# Side-chain requirements for a nanobody against MinC

The site on the bacterial septum site-determining protein MinC posed a mixed chemical problem. Its strands presented aliphatic and aromatic side chains beside charged groups and exposed loop backbone, so a binder had to cover nonpolar surface while compensating polar groups for the water it displaced. All structures and outcomes described here were computed predictions, not experimental measurements.

Target sequence: MENNEKLQSLIKIIKQKRSYNNIDNNICYAKSIIINYHIRSGQQIYAKYSDLIVVNNVSNGAELIADGNIHIYGYMRGKALSGANGDKNCQIFCSKLYAELISIAGEYLVKDEIDKQFIGQASRIFLKRNLITIKQLS

Starting nanobody: QWQLVESGGGLVQAGGSLRLSCTASGFTIGDYFVGWYRQTAGNEREWVAFITSGGFINYADSVKGRFTISRDNAKNTVYLQMNSLKPEDTAVYYCATDGSEYGGGRSWGQGTPVTVSS

The predicted pose of the binder on its target:
Amino acid sequence: MENNEKLQSLIKIIKQKRSYNNIDNNICYAKSIIINYHIRSGQQIYAKYSDLIVVNNVSNGAELIADGNIHIYGYMRGKALSGANGDKNCQIFCSKLYAELISIAGEYLVKDEIDKQFIGQASRIFLKRNLITIKQLS
Amino acid sequence: QWQLVESGGGLVQAGGSLRLSCTASGFTIGDYFVGWYRQTAGNEREWVAFITSGGFINYADSVKGRFTISRDNAKNTVYLQMNSLKPEDTAVYYCATDGSEYGGGRSWGQGTPVTVSS
């Protein structure tokens, strides 16, 4: 009686560990893609199944695309499309917001639609009820 | 003068197909982000698909595998091929770009109605 209950508990623990390993093996993800150089006009960066981290400036006419989040530690003057595979939970973070376009999961704002109070500011960009929302970071 | 014109909407039975067109005049459509959106009565406008200037394409989950966005730069046109249509796809369809004649703004077409009957 006691040994049978201990055996069933051990079997449950082993099954949980095997299930955890199967979840890890079935999860398709990548580490964040880190770019530490200036991304120039005409360049396109696509971070498939990954976050994109840019530690430098992004020029007008550059396109940043990620299935995950996008972080720009520098001047963001180009186009940024996070959650490009449709993930509405993704966000965009930048040190200085001058973007031509910001997009999350197909929702977007163009430069003239970005409230002037956020231009040049450190910003967090996310979806709230399918609406692009911008908050100041500092 | 920059214009976007949607066309190709109409009445179709469930399971049928339509191809919508978004034709630009006054500018080169391939230089811009182009999105397809739809709106049903009493609801907010919903994103359907987009193509970026660099050619990146994606779709809303509700249309993946049924709808295809494409661009023909020679005709200055972005298409939305809609297959396996459902009554839930009934809406007015709009295209929009991230450009405007004066820079930085958004341009919209007039919309093309699509009705999918059961």

Residues were numbered sequentially along each chain, not by an antibody convention. Initially, binder Phe33, Phe50 and Phe56 covered a patch that included target Tyr46, Ile65, Leu81, Leu101 and Tyr108. Binder Thr52 and Ser53 hydrogen-bonded to target Glu63, while binder Asp98 and Arg106 formed salt bridges with target Lys79 and Glu113, respectively. Each candidate was made from, and compared with, the best design up to that point, called the template.

## S53P

With S53P, affinity for the target was predicted to increase. This CDR2 position exchanged a hydrogen bond to target Glu63 for packing against target Lys79, and binder Lys64 lost its bond to the backbone of target Asn85. The proline ring may have repaid these losses by meeting the lysine's aliphatic stem and stiffening the loop. The candidate became the template.

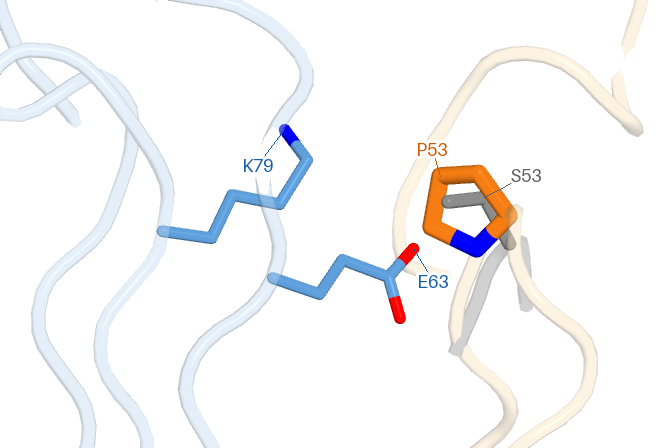
S53P is shown with target Glu63 and Lys79, the old side chain in gray, the new one in orange and target residues in blue. These views use one predicted model apiece and draw its polar contacts as dashes; the text goes by what most predictions agree on, which may be fewer bonds.

## E101H

Applied to the template, E101H disfavored predicted binding and was set aside. Neither side chain at this CDR3 position held a steady contact with MinC. Binder Thr97 gained a backbone hydrogen bond to target Tyr108, while the backbone bond between binder Gly104 and target Asp112 disappeared. This exchange did not clearly explain the decline.

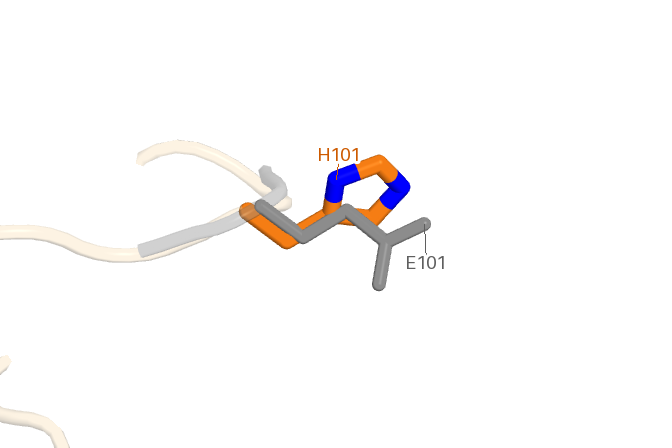
E101H is shown, with no target residue near enough to be drawn.

## D98S

For modelled binding to the target, D98S was harmful, and the template was retained. Asp98 in CDR3 had formed a salt bridge with target Lys79 and rested against Leu101 and Val110. The smaller, neutral serine only grazed target Leu101, Tyr108 and Val110, and the bond from binder Gly104 to target Asp112 was lost. Giving up a charge pair without a replacement was a plausible cause.

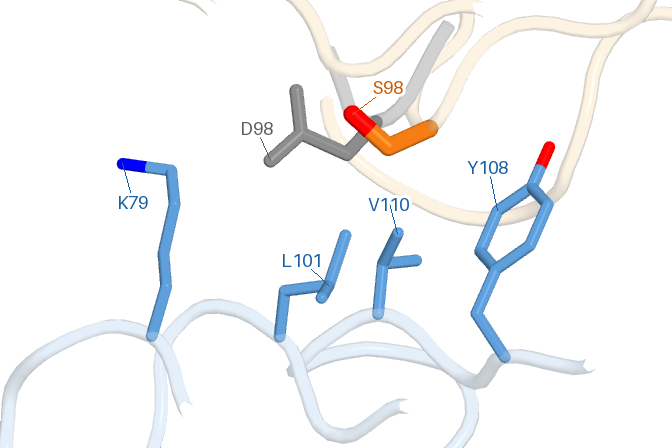
D98S is shown with target Lys79, Leu101, Tyr108 and Val110.

## G54R+I57T

When the binder took on G54R+I57T, the computed result was weaker binding. In CDR2, Arg54 kept glycine's backbone hydrogen bond to target Glu63, bonded to the backbone of target Gly42, and lay against Gly42, Gln44 and Glu63. Binder position 57 had no lasting contact before or after. Elsewhere, binder Trp47 left target Ala105, and binder Gly104 lost its bond to target Asp112. This candidate could not separate the two mutations, and neither was kept.

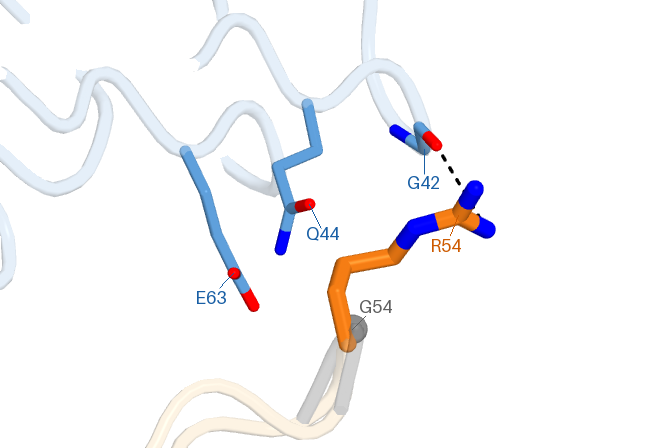
G54R is shown with target Gly42, Gln44 and Glu63.

## P53S+G54F

Candidate P53S+G54F, assessed against the target, showed a large loss in predicted affinity and was dropped. Proline's contact with target Lys79 disappeared, and the restored serine scarcely reached target Glu63. Phe54 settled against target Gln44 and Glu63, but binder Thr52 lost its hydrogen bond to Glu63 and binder Phe56 left target Ala84. The new ring may have disturbed this polar part of the interface, compounding the removal of proline.

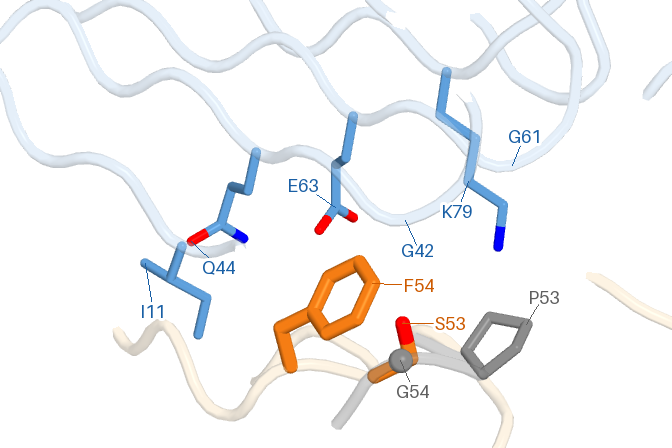
P53S+G54F is shown with target residues including Gln44, Glu63 and Lys79.

## D98S+E101H

Following D98S+E101H, the binder was expected to hold the target more tightly. Ser98 again gave up the salt bridge to target Lys79, but His101 now lay against target Val110 and Glu113 and hydrogen-bonded to the latter. Binder Glu44 gained a hydrogen bond to target Asn130, and binder Trp47 and Ala96 gained packing with target Gly86 and Tyr108, respectively.

Each mutation had been unfavorable alone, so the smaller residue at 98 may have let CDR3 settle where histidine could reach MinC. The bond from binder Gly104 to target Asp112 was lost here too, suggesting that it was dispensable. The pair was carried forward.

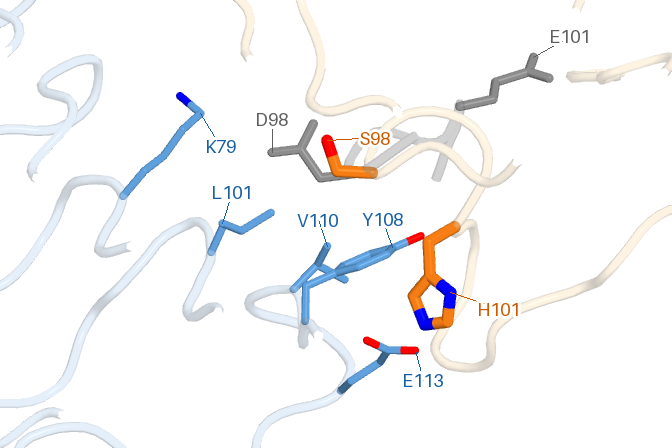
D98S+E101H is shown with target Lys79, Leu101, Tyr108, Val110 and Glu113.

## G54R

With G54R alone, affinity was predicted to decrease, and the template stood. The backbone of binder Gly54 had hydrogen-bonded to target Gln44 and Glu63. Arginine kept only the Glu63 bond, although it added one to the backbone of target Gly42 and packed against all three residues. Binder Asn58 also lost packing with target Ala84. Glycine's conformational freedom may have been worth more than the added contacts.

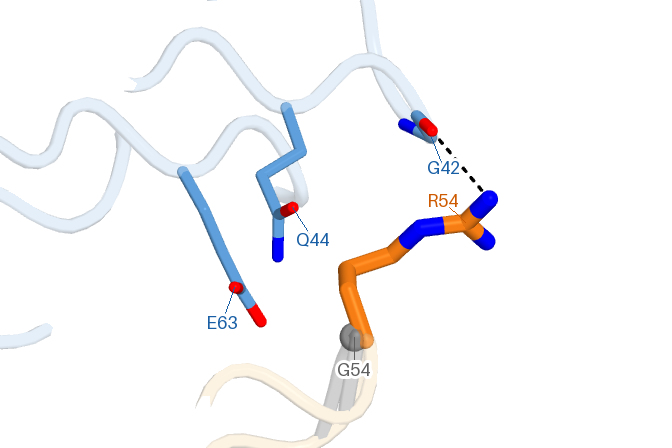
G54R is shown beside target Gly42, Gln44 and Glu63.

## N58T

Applied to the template, N58T favored predicted binding and was adopted. Like asparagine, threonine at this CDR2 position touched target Ala84 and hydrogen-bonded to its backbone. Nearby, binder Phe50 gained contact with target Gly106. The shorter, branched side chain may have made the same bond with less loss of flexibility, although the contacts offered little explanation.

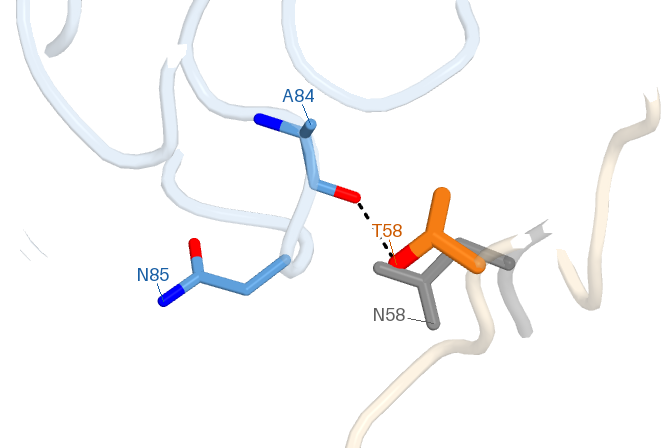
N58T is shown with target Ala84 and Asn85.

## F56I

For modelled binding, F56I was very harmful and was rejected. Phe56 in CDR2 had spanned target Tyr46, Ile65 and Ala84. The isoleucine candidate could not be placed reliably, so its contacts were unknown. A short, branched side chain probably could not replace the reach and flat face of the ring.

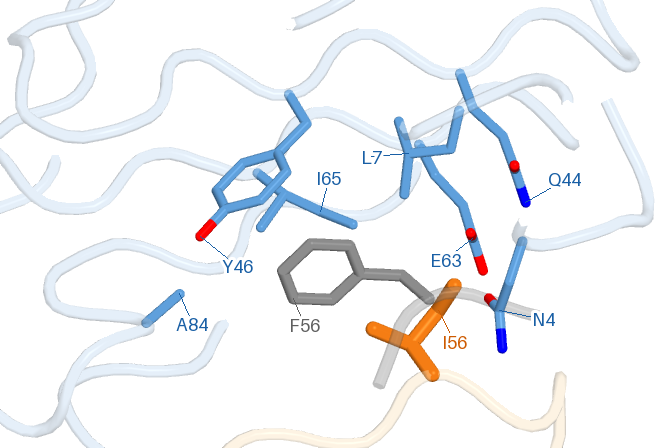
F56I is shown with target residues including Tyr46, Ile65 and Ala84.

## I57T

When the binder took on I57T, the result was essentially no change in predicted binding, and the template kept isoleucine. Neither residue engaged MinC consistently, despite lying between two CDR2 positions that did. Together with the result for G54R alone, this pointed to arginine as the likelier liability in G54R+I57T.

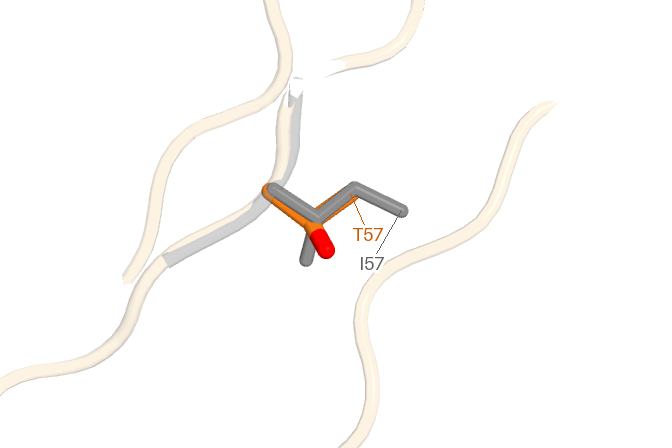
I57T is shown, with no target residue close enough to appear.

## F56W+A96M

Candidate F56W+A96M showed a large loss in computed affinity and was discarded. In the template, Phe56 had covered target Tyr46, Ile65 and Ala84, and Ala96 in CDR3 had touched target Tyr108. No dependable binding geometry emerged after both were enlarged. Either could have crowded the interface, but their effects were not separable.

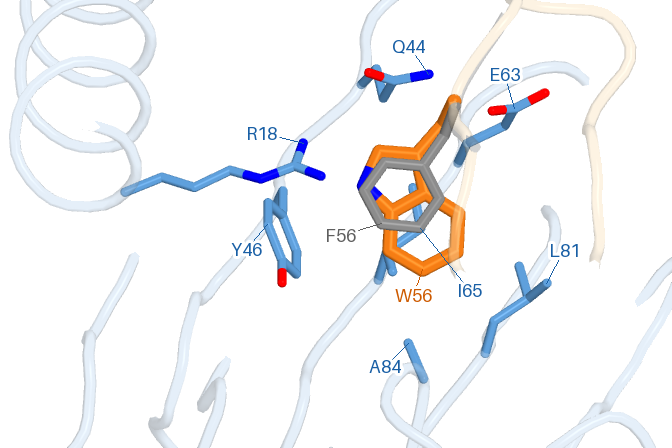
F56W is shown laid onto the earlier design's pose, with target residues including Tyr46, Ile65 and Ala84.

## T52I

Following T52I, the binder was expected to bind far less tightly, so threonine stayed. Isoleucine in CDR2 lay against target Glu63 and Ile65 but lacked the hydroxyl that had bonded to Glu63. Binder Pro53, Gly54 and Ala96 also lost their respective contacts with target Lys79, Gln44 and Tyr108. Covering a carboxylate with hydrocarbon while removing its hydrogen-bond partner was probably costly.

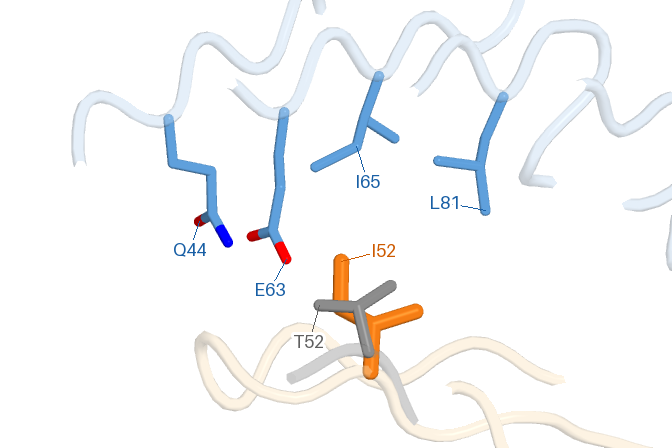
T52I is shown with target Gln44, Glu63, Ile65 and Leu81.

## F56M

With F56M, affinity was predicted to fall sharply, and the mutation was not kept. Methionine retained contact with target Tyr46 and Ile65 but exchanged Ala84 for Gln44. Binder Trp47, Thr52 and Thr58 gained packing with target Ala84, Glu63 and Ile65, respectively, while binder Ala96 left target Tyr108. As with isoleucine, hydrophobic character apparently did not substitute for the shape of the phenyl ring.

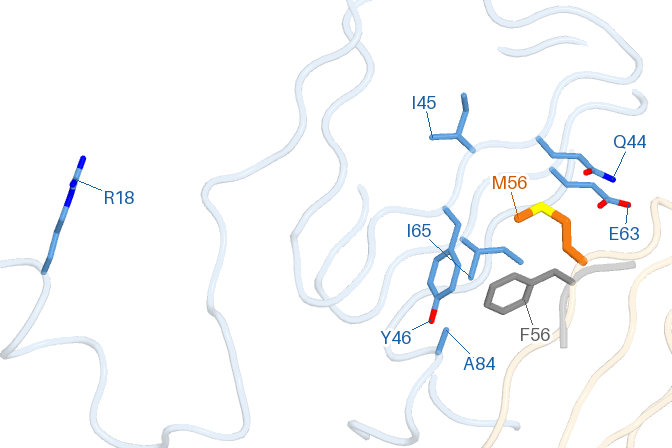
F56M is shown with target residues including Gln44, Tyr46, Ile65 and Ala84.

## F50M+R106M

Applied to the template, F50M+R106M strongly disfavored modelled binding and was set aside. Met50 in CDR2 still reached target Leu81 but no longer Gly106. Arg106 in CDR3 had lain against target Tyr108, bonded to its backbone and paired with Glu113, whereas methionine made no persistent contact. The binder shifted, and its Ala96 left target Tyr108. Losing arginine's charge and hydrogen-bond donors was a plausible cause, but neither mutation was tested alone.

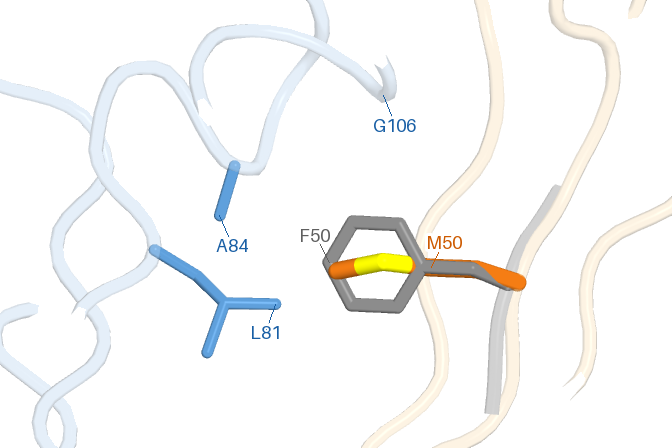
F50M is shown with target Leu81, Ala84 and Gly106.

## S98R

For predicted binding, S98R was severely harmful, and serine was retained. Ser98 in CDR3 had only brushed target Leu101, Tyr108 and Val110, and the arginine candidate had no reliable placement. Light contact did not necessarily mean spare room: arginine may have crowded the loop or brought positive charge too near target Lys79.

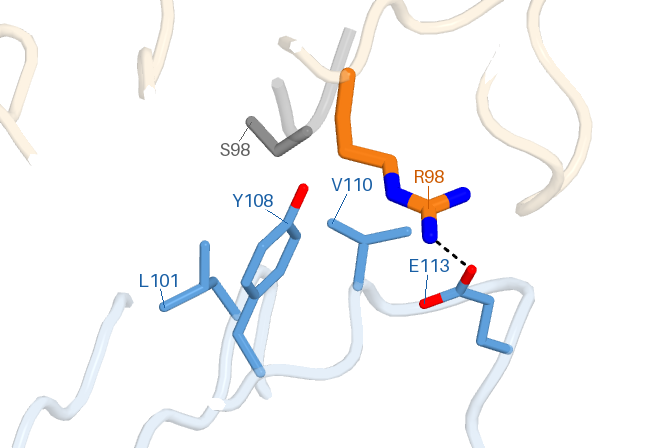
S98R is shown with target Leu101, Tyr108, Val110 and Glu113.

## F33I

When the binder took on F33I, the computed result was much weaker binding, and the template was unchanged. Phe33 in CDR1 had bridged target Leu81, Leu101 and Tyr108. Isoleucine kept both leucines and touched target Lys79, but lost Tyr108. Binder Pro53, Gly54 and Ala96 also parted from target Lys79, Gln44 and Tyr108, respectively, suggesting that the ring helped seat the other two loops.

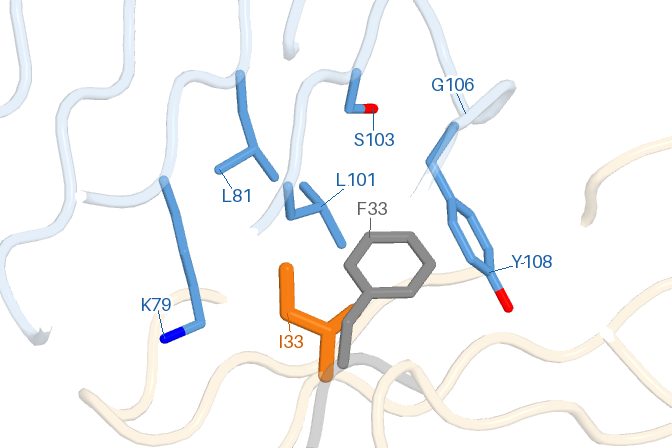
F33I is shown with target residues including Lys79, Leu81, Leu101 and Tyr108.

## F56Y+R106Y

Candidate F56Y+R106Y showed a large loss in predicted affinity and was dropped. One mutation added a hydroxyl to the ring that had covered target Tyr46, Ile65 and Ala84, and the other removed the charge that had paired with target Glu113. Either could have been costly, but the modelled complex was too uncertain to reveal new contacts.

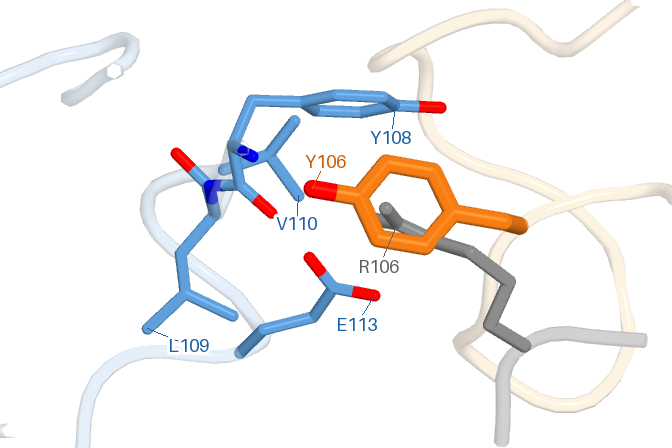
R106Y is shown laid onto the earlier design's pose, with target Tyr108, Leu109, Val110 and Glu113.

## G54T+S98Y

Following G54T+S98Y, the binder was expected to bind much less tightly, and neither mutation was kept. Binder Gly54 had bonded through its backbone to target Gln44 and Glu63, while Ser98 had skimmed target Leu101, Tyr108 and Val110. The candidate yielded no trustworthy pose. The decline was consistent with a preference for small residues at both positions, but could not be assigned to either.

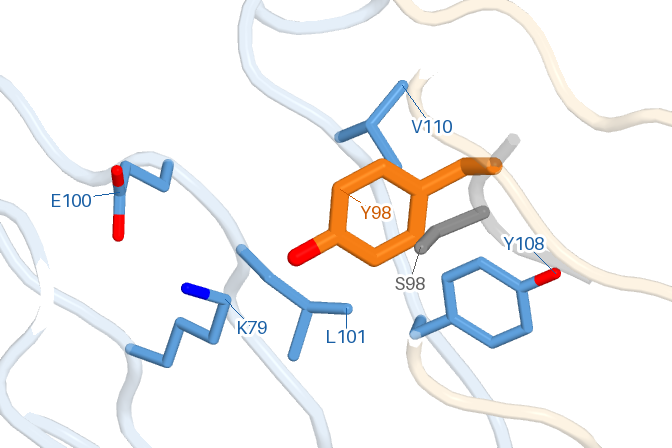
S98Y is shown with target Lys79, Glu100, Leu101, Tyr108 and Val110.

## The final design: S53P+N58T+D98S+E101H

The best design carried these four mutations. Its predicted binding was far better than that of the starting nanobody, and its interface was modelled with confidence.

Final sequence: QWQLVESGGGLVQAGGSLRLSCTASGFTIGDYFVGWYRQTAGNEREWVAFITPGGFITYADSVKGRFTISRDNAKNTVYLQMNSLKPEDTAVYYCATSGSHYGGGRSWGQGTPVTVSS

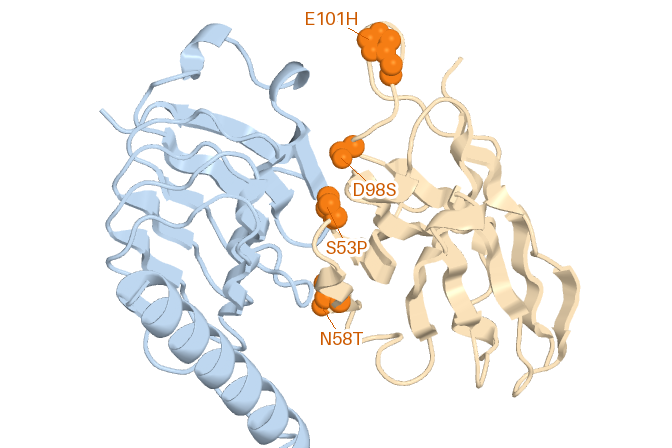
The whole final complex is shown with the target in pale blue, the binder in pale orange and the side chains that differ from the start as orange spheres.

## What the predictions favored against MinC

The predictions favored aromatic cover for the nonpolar surface: binder Phe33 over target Leu81, Leu101 and Tyr108, and binder Phe56 over target Tyr46, Ile65 and Ala84. Binder Trp47 and Phe50 extended this cover around target Gly106, although neither was tested alone.

Around that patch, the favored design met polar groups with polar partners. Binder Thr52 offered a hydroxyl to target Glu63, binder Thr58 and Tyr37 bonded to the backbones of target Ala84 and Gly106, and binder Arg106 paired with target Glu113. CDR2 fared best with proline at 53 and glycine at 54, while position 57 tolerated threonine. In CDR3, Ser98 and His101 helped only together, and His101 was not a steady contact in the final model, so its role remained uncertain.

The changes to avoid, according to the predictions, were aliphatic replacements for binder Phe33 or Phe56, a nonpolar residue at 52, and bulky residues at 54 or 98. Removing binder Arg106 also appeared risky, though it was seen only in paired mutations.